# Nanobody variants against ribosomal protein bS18-alanine N-acetyltransferase

The target is [ribosomal protein bS18]-alanine N-acetyltransferase from Erysipelotrichales: MLRKMEERDIQAVLEIEELCFTSRWSETMLRYEMSENEFASFYVYEAANEIVGFIDFWITFEECQLAQIAVHPSHRRKGIADLMMQKMESIANQEGCERITLEVRVSNTAARSLYAHYDYMELNIRKGYYSDNGEDALVMCKALGGGNA

The starting nanobody, numbered sequentially along its chain, is: EVQLVESGGGVVQPGGSLRLSCAASGFTSRTVVEYWYRQAAGIERELIASIYPGGGTDYADSVKGRFTISRDNSENTMYLQMNSLRAEDTGLYYCVKVYPGAAFGDGGGDPIHWGQGTLVTVSS

Structure prediction before any mutation:
Amino acid sequence: MLRKMEERDIQAVLEIEELCFTSRWSETMLRYEMSENEFASFYVYEAANEIVGFIDFWITFEECQLAQIAVHPSHRRKGIADLMMQKMESIANQEGCERITLEVRVSNTAARSLYAHYDYMELNIRKGYYSDNGEDALVMCKALGGGNA
Amino acid sequence: EVQLVESGGGVVQPGGSLRLSCAASGFTSRTVVEYWYRQAAGIERELIASIYPGGGTDYADSVKGRFTISRDNSENTMYLQMNSLRAEDTGLYYCVKVYPGAAFGDGGGDPIHWGQGTLVTVSS
Repeated sequence: MLRKMEERDIQAVLEIEELCFTSRWSETMLRYEMSENEFASFYVYEAANEIVGFIDFWITFEECQLAQIAVHPSHRRKGIADLMMQKMESIANQEGCERITLEVRVSNTAARSLYAHYDYMELNIRKGYYSDNGEDALVMCKALGGGNA
Repeated sequence: EVQLVESGGGVVQPGGSLRLSCAASGFTSRTVVEYWYRQAAGIERELIASIYPGGGTDYADSVKGRFTISRDNSENTMYLQMNSLRAEDTGLYYCVKVYPGAAFGDGGGDPIHWGQGTLVTVSS
């Protein structure tokens, strides 16, 4: 089930960070994101009392920005990423956002396929965006119907 | 590509002030967090100030009340205002920006970019 992240989840989230990413958030960064970033919405997916995924996104008035999405490698392809994307879109719509934006490695075909499935469209390339290997980012965007139209 | 360039370091007397700047080039994407770190000779880097996308800030106890982190998103520039400087504030000051973009299957995670550092010397 998806729920807001709590302090008790920090170590589980850090473990998923380590399993998924080499350039990962520190405990200090995660604590600040959870408690001090008023625009952040940080959700965890819990199954059988185990944290197996998380999504962090920011809402600044009309814009929702995906900051990070991860699924424990042993729980992939079970629809967890889909549920997290749906939750983000639901909250963004509820908050009146006009768009969701994101950056993704050009080589990350799994994440790009997920985003395309949810009708995210390619906007541009940010050259050398990823500091670990100099990889470009694909910038994608989805327009939301955030209003009384 | 992203480049971070610090400026504003220099020599100042105790009790003086300096304002450091960190100009980013390459893209204007929102950051996860922006930091100032400092490093005195022979010591590990110390996180001294943080600023988040929503404008929230935090400071190390050693600088709280004397230093102020801020940013101007229209100029893609972050600042550190340093007041009431002390000899122990001497060191190399780095800006750090963490950008979003980590996703499952990624392997690499969010990009973290460091500046080259600007030297602050507090001495009479």

All structures and outcomes here come from computation, and none has been measured experimentally.

## Mutant 1: A102L

A102L, in the nanobody's CDR3, is predicted to weaken binding. The alanine rests against target F21 and Q68, and its backbone hydrogen-bonds to that of target I69. The mutant cannot be placed reliably, so no contacts explain the loss. The starting design remains the running best.

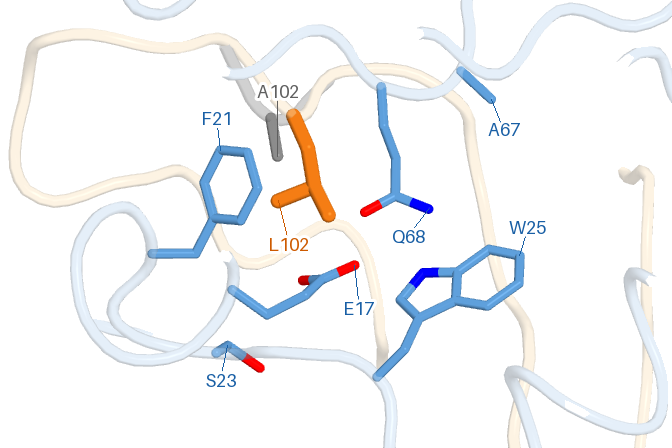
A102L near target F21 and Q68, with the old side chain gray, the new one orange and target residues blue. Throughout, dashed lines are the polar contacts of just the one model drawn; the text counts only contacts that most of the models share.

## Mutant 2: Y52L, A102F and G108S

Combining Y52L in CDR2 with A102F and G108S in CDR3 gives a large predicted loss. Before the edits, Y52 lies against target Y32 and N37, A102 meets target F21 and Q68, and G108 pairs backbones with target S23. No trustworthy arrangement emerges afterward, and the blame cannot be divided.

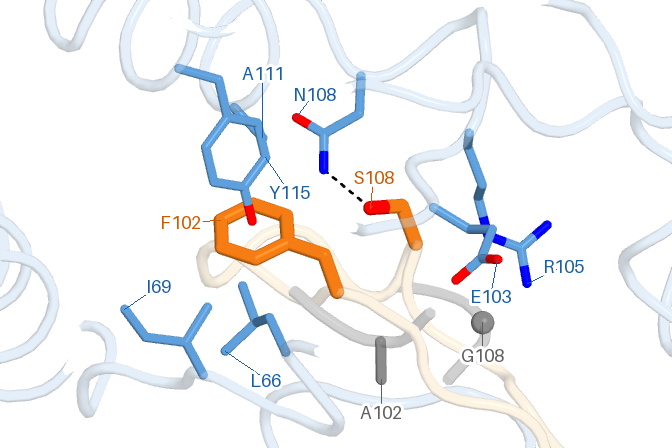
A102F and G108S, with target I69, E103, R105 and N108.

## Mutant 3: P100A

P100A, in CDR3, is predicted to destabilize the complex severely. The proline sits against target W58 and A67, with a backbone hydrogen bond to target Y129. How the mutant would bind is uncertain, but alanine probably gives up both the ring's packing and its restraint on the loop.

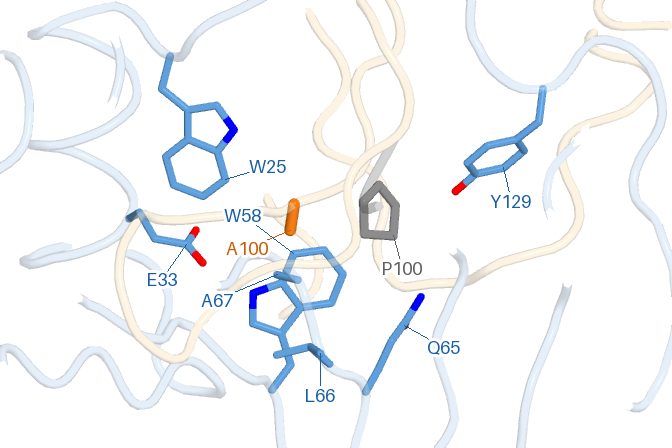
P100A superimposed on the earlier design's pose, near target W58, A67 and Y129.

## Mutant 4: P53I, G101P and G109D

P53I in CDR2, with G101P and G109D in CDR3, leaves predicted binding about the same, and the edits are not kept. I53 touches target W58 as proline does. P101 trades backbone hydrogen bonds with target A67 and Y130 for packing against F21 and Q68. D109 loses a backbone bond to target R105 and lies against the like-charged target D132. Elsewhere, binder R30 gains a salt bridge to target E63, so gains and losses may cancel.

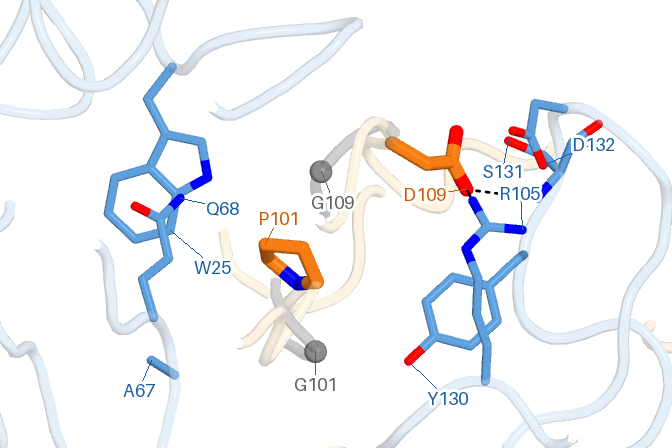
G109D and G101P, with target A67, Q68, R105 and D132.

## Mutant 5: D58W, A102D and G108I

Together, D58W in CDR2 and A102D and G108I in CDR3 are predicted to weaken binding greatly. They remove a carboxylate that hydrogen-bonds to target Y32, put a charge where alanine meets target F21, and add a branched side chain beside target S23. Any of these could hurt, but the modelled complex is too uncertain to say which does.

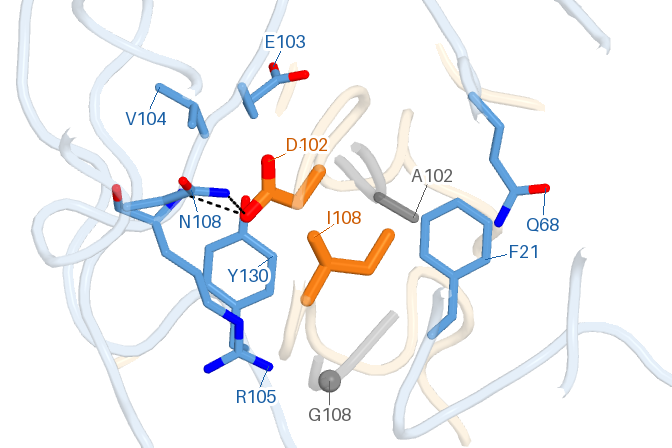
A102D and G108I, with target F21, Q68 and R105.

## Mutant 6: R30N, S50P and G105R

R30N, S50P and G105R, in CDR1, CDR2 and CDR3 respectively, bring a large predicted loss. In the running best, R30 lies along target W58, T60 and Q65, whereas S50 only grazes target Y32 and G105 skims target R76 and N108. The mutant has no dependable placement, and the cause stays unresolved.

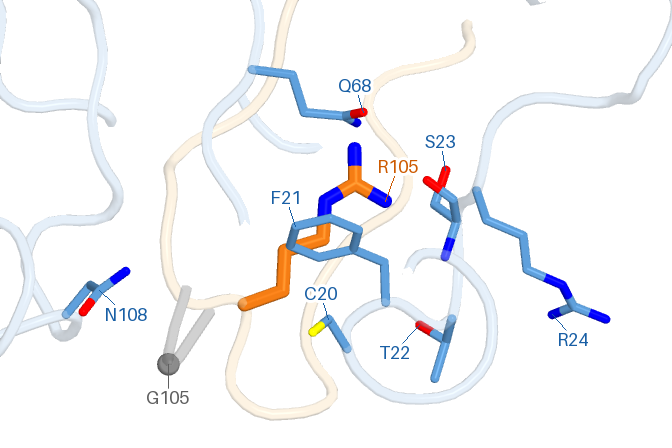
G105R overlaid on the earlier design's pose, with target C20, F21, T22 and N108.

## Mutant 7: R30Y

R30Y alone is predicted to destabilize the complex. The tyrosine's contacts cannot be established. A rigid ring may follow the surface of target W58, T60 and Q65 less well than arginine's long, flexible chain, and it offers no positive charge near target E63.

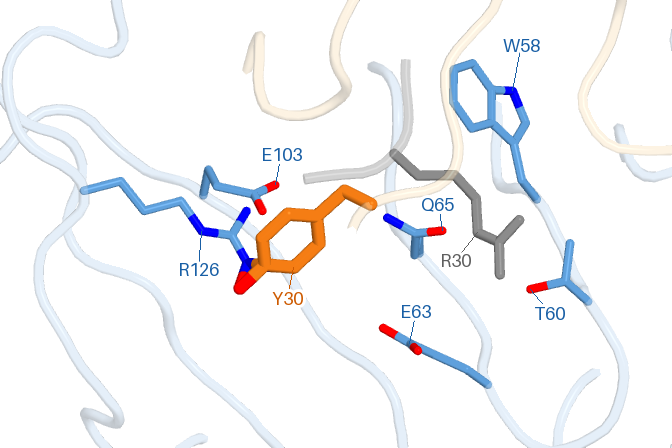
R30Y beside target W58, T60, E63 and Q65.

## Mutant 8: P53M

P53M, in CDR2, gives a predicted gain and becomes the running best. Where proline touches only target W58, methionine also reaches target F39, suggesting that a longer nonpolar side chain covers this aromatic patch better. CDR3 contacts change too: binder G101 loses its hydrogen bond to target Y130, and binder A102 leaves target F21.

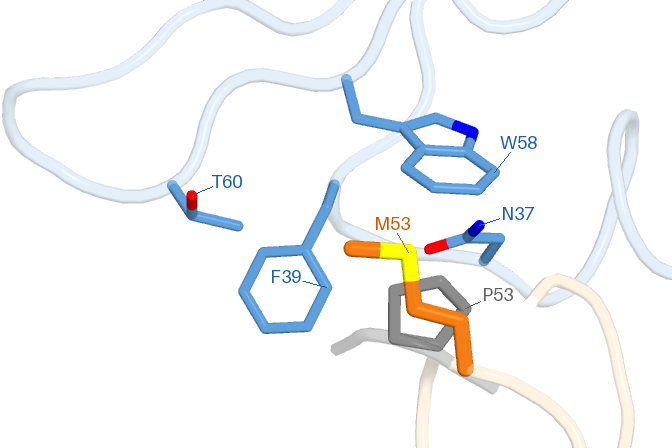
P53M beside target N37, F39 and W58.

## Mutant 9: P100L, D110N and P111L

The CDR3 edits P100L, D110N and P111L are predicted to weaken binding sharply. In the running best, P100 contacts target W58, D110 hydrogen-bonds to target S23 and W25, and P111 leans on target Y129 and Y130. No reliable binding mode is found for the mutant. Replacing the prolines may loosen the loop, in keeping with P100A, though no edit is isolated here.

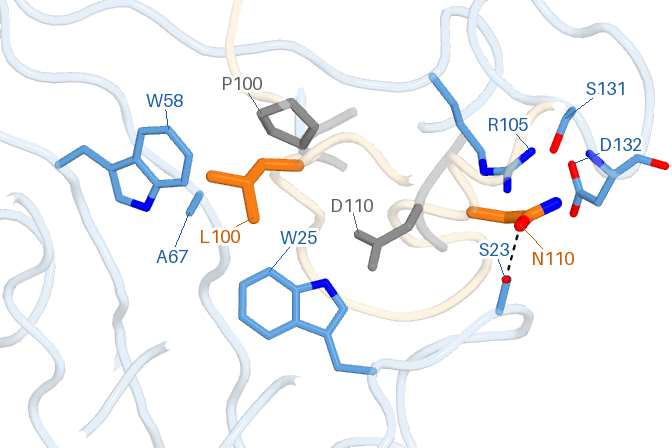
P100L and D110N, with target S23, W25, W58 and A67.

## Mutant 10: G56F

G56F, in CDR2, makes no appreciable difference to predicted binding, and glycine stays. A backbone hydrogen bond to target Y32 gives way to packing against the same residue, apparently an even trade. Farther away, binder S29 loses a hydrogen bond to target E103, while binder G105 gains one to target R76.

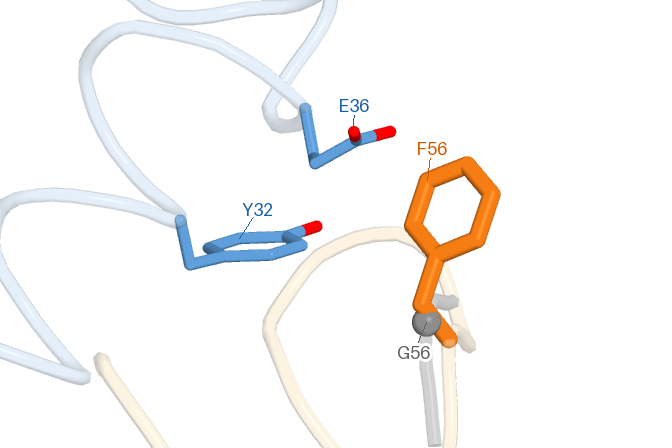
G56F beside target Y32 and E36.

## Mutant 11: A102L

A102L, now on the design carrying M53, is predicted to strengthen binding and joins the running best. Here the alanine sits against target L66 and pairs backbones with target A67. Leucine recovers the packing against target F21 and Q68 and the backbone bond to target I69, while binder G101 regains target Y130. Since the same edit is a predicted loss in mutant 1, its value seems to depend on how the rest of the nanobody is seated.

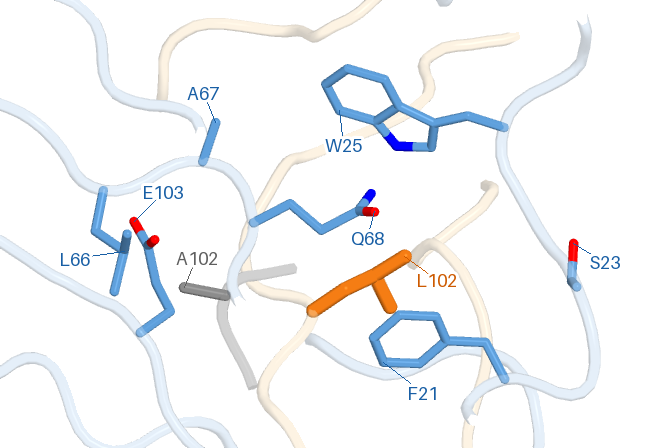
A102L with target F21, L66, A67 and Q68.

## Mutant 12: M53F, G107P and D110L

M53F in CDR2, with G107P and D110L in CDR3, is predicted to stabilize the complex, and all are carried forward. F53 stays on target F39 and W58 and adds a backbone hydrogen bond to target N37. P107, like the glycine, merely brushes target C20 and T22. L110 gives up the hydrogen bond to target W25 but keeps its backbone pairing with target S23, and nestles against target S23, R24, W25 and M29. Better nonpolar packing is a plausible reason, though no single edit can take the credit.

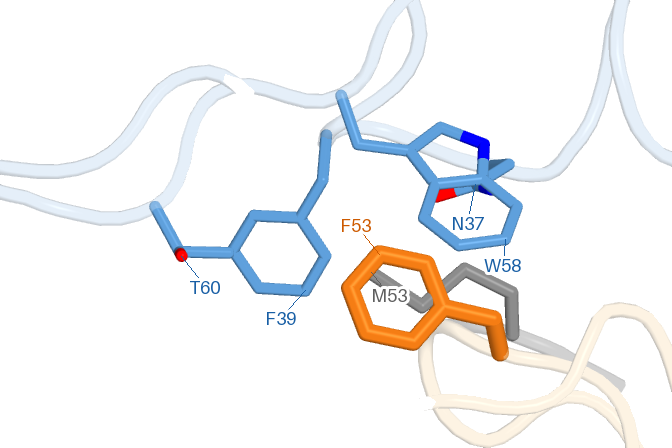
M53F beside target N37, F39 and W58.

## Mutant 13: R30G

With R30G, in CDR1, the predicted loss is large. The arginine now packs against target W58 and T60, hydrogen-bonds to T60 and forms a salt bridge with target E63. The mutant's position on the target is unclear, but glycine can supply none of these side-chain interactions, which probably explains the result.

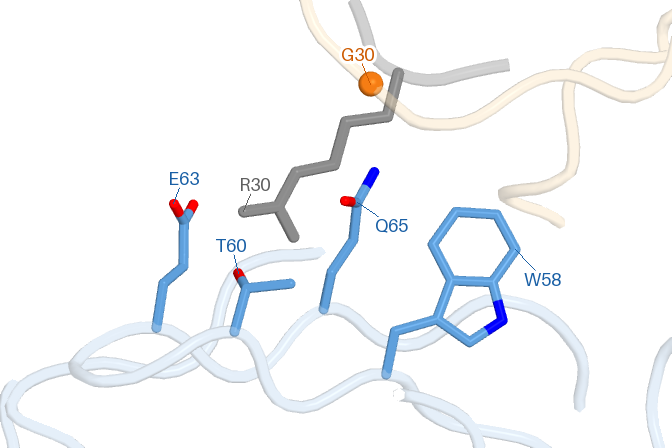
R30G beside target W58, T60 and E63.

## Mutant 14: L102G

L102G, in CDR3, is predicted to be roughly neutral, and the running best keeps leucine. Glycine loses contact with target F21 but retains the backbone bond to target I69. Binder G101 and P107 gain hydrogen bonds to target Q68 and T22, respectively, while binder F104 loses its backbone bond to target I69 and its packing against target A111 and L114. The loop appears to compensate by rearranging.

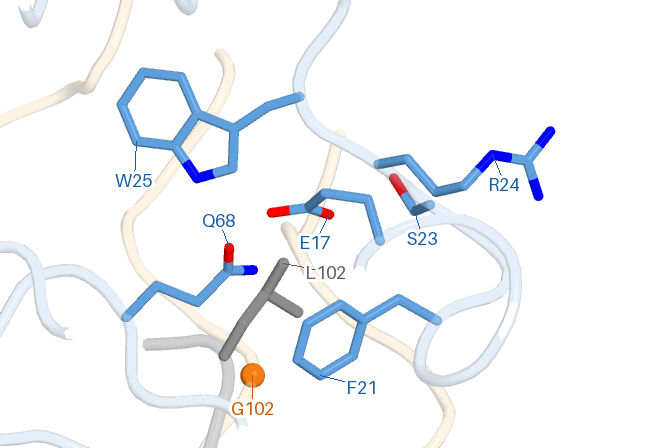
L102G with target F21, S23, W25 and Q68.

## Mutant 15: G105Y

G105Y, in CDR3, is predicted to destabilize the complex substantially. Glycine hardly reaches target N108, whereas tyrosine settles against target A110. Elsewhere, backbone hydrogen bonds disappear between binder T28 and target R126, and between binder F53 and target Y32 and N37. Accommodating the ring may shift the whole nanobody, costing more than the new contact returns.

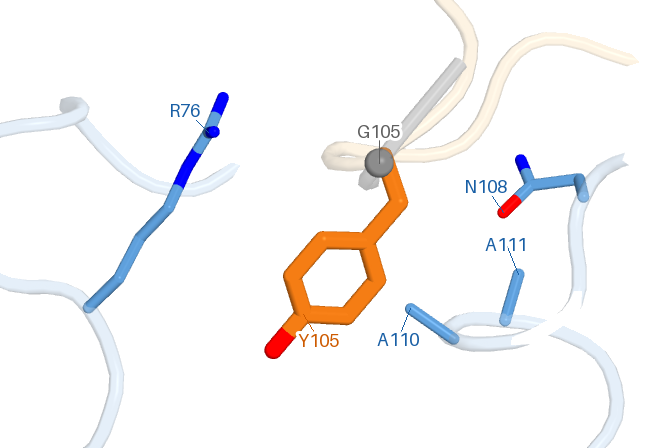
G105Y beside target R76, N108, A110 and A111.

## The overall best design

Mutant 12 is the overall best, a large predicted gain over the start with a confidently modelled interface. It differs from the start by P53F, A102L, G107P and D110L.

Its sequence is: EVQLVESGGGVVQPGGSLRLSCAASGFTSRTVVEYWYRQAAGIERELIASIYFGGGTDYADSVKGRFTISRDNSENTMYLQMNSLRAEDTGLYYCVKVYPGLAFGDPGGLPIHWGQGTLVTVSS

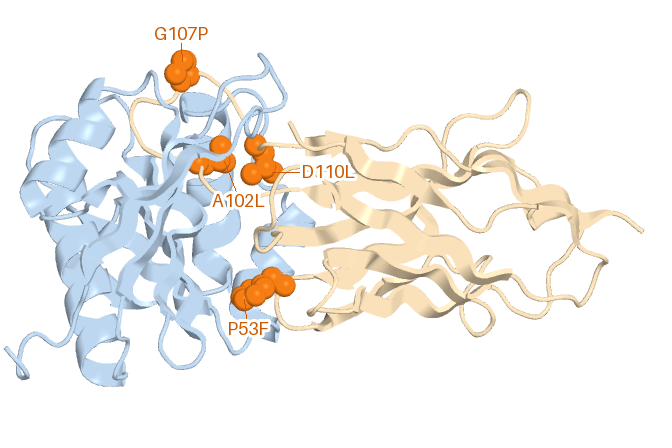
The whole final complex, with the target pale blue, the binder pale orange and side chains that differ from the start as orange spheres.

## What this target wants from a binder

The predictions favor arginine at binder position 30, lying along target W58 and T60 and pairing with E63, and proline at 100, against target W58 and A67. At 53 they favor a nonpolar side chain that reaches target F39 as well as W58, such as methionine or phenylalanine. Leucine at 102 suits target F21 in the later designs, although glycine does about as well in the final one. Leucine at 110, against target W25 and M29, and proline at 107 are supported only in combination with F53.

The modelled interface also rests on binder F104 among target I69, A81, A111 and L114, on binder D106 paired with target R105, and on CDR3 backbone bonds to target T22, S23, A67 and I69. Neither F104 nor D106 is tested by an edit.

The predictions argue against glycine or tyrosine at 30, alanine at 100 and a bulky residue at 105, even though glycine there makes little contact. Keeping binder G108 and P111 is prudent, but their replacements appear only alongside other edits. Any edit at 102 is best judged in the design that will carry it.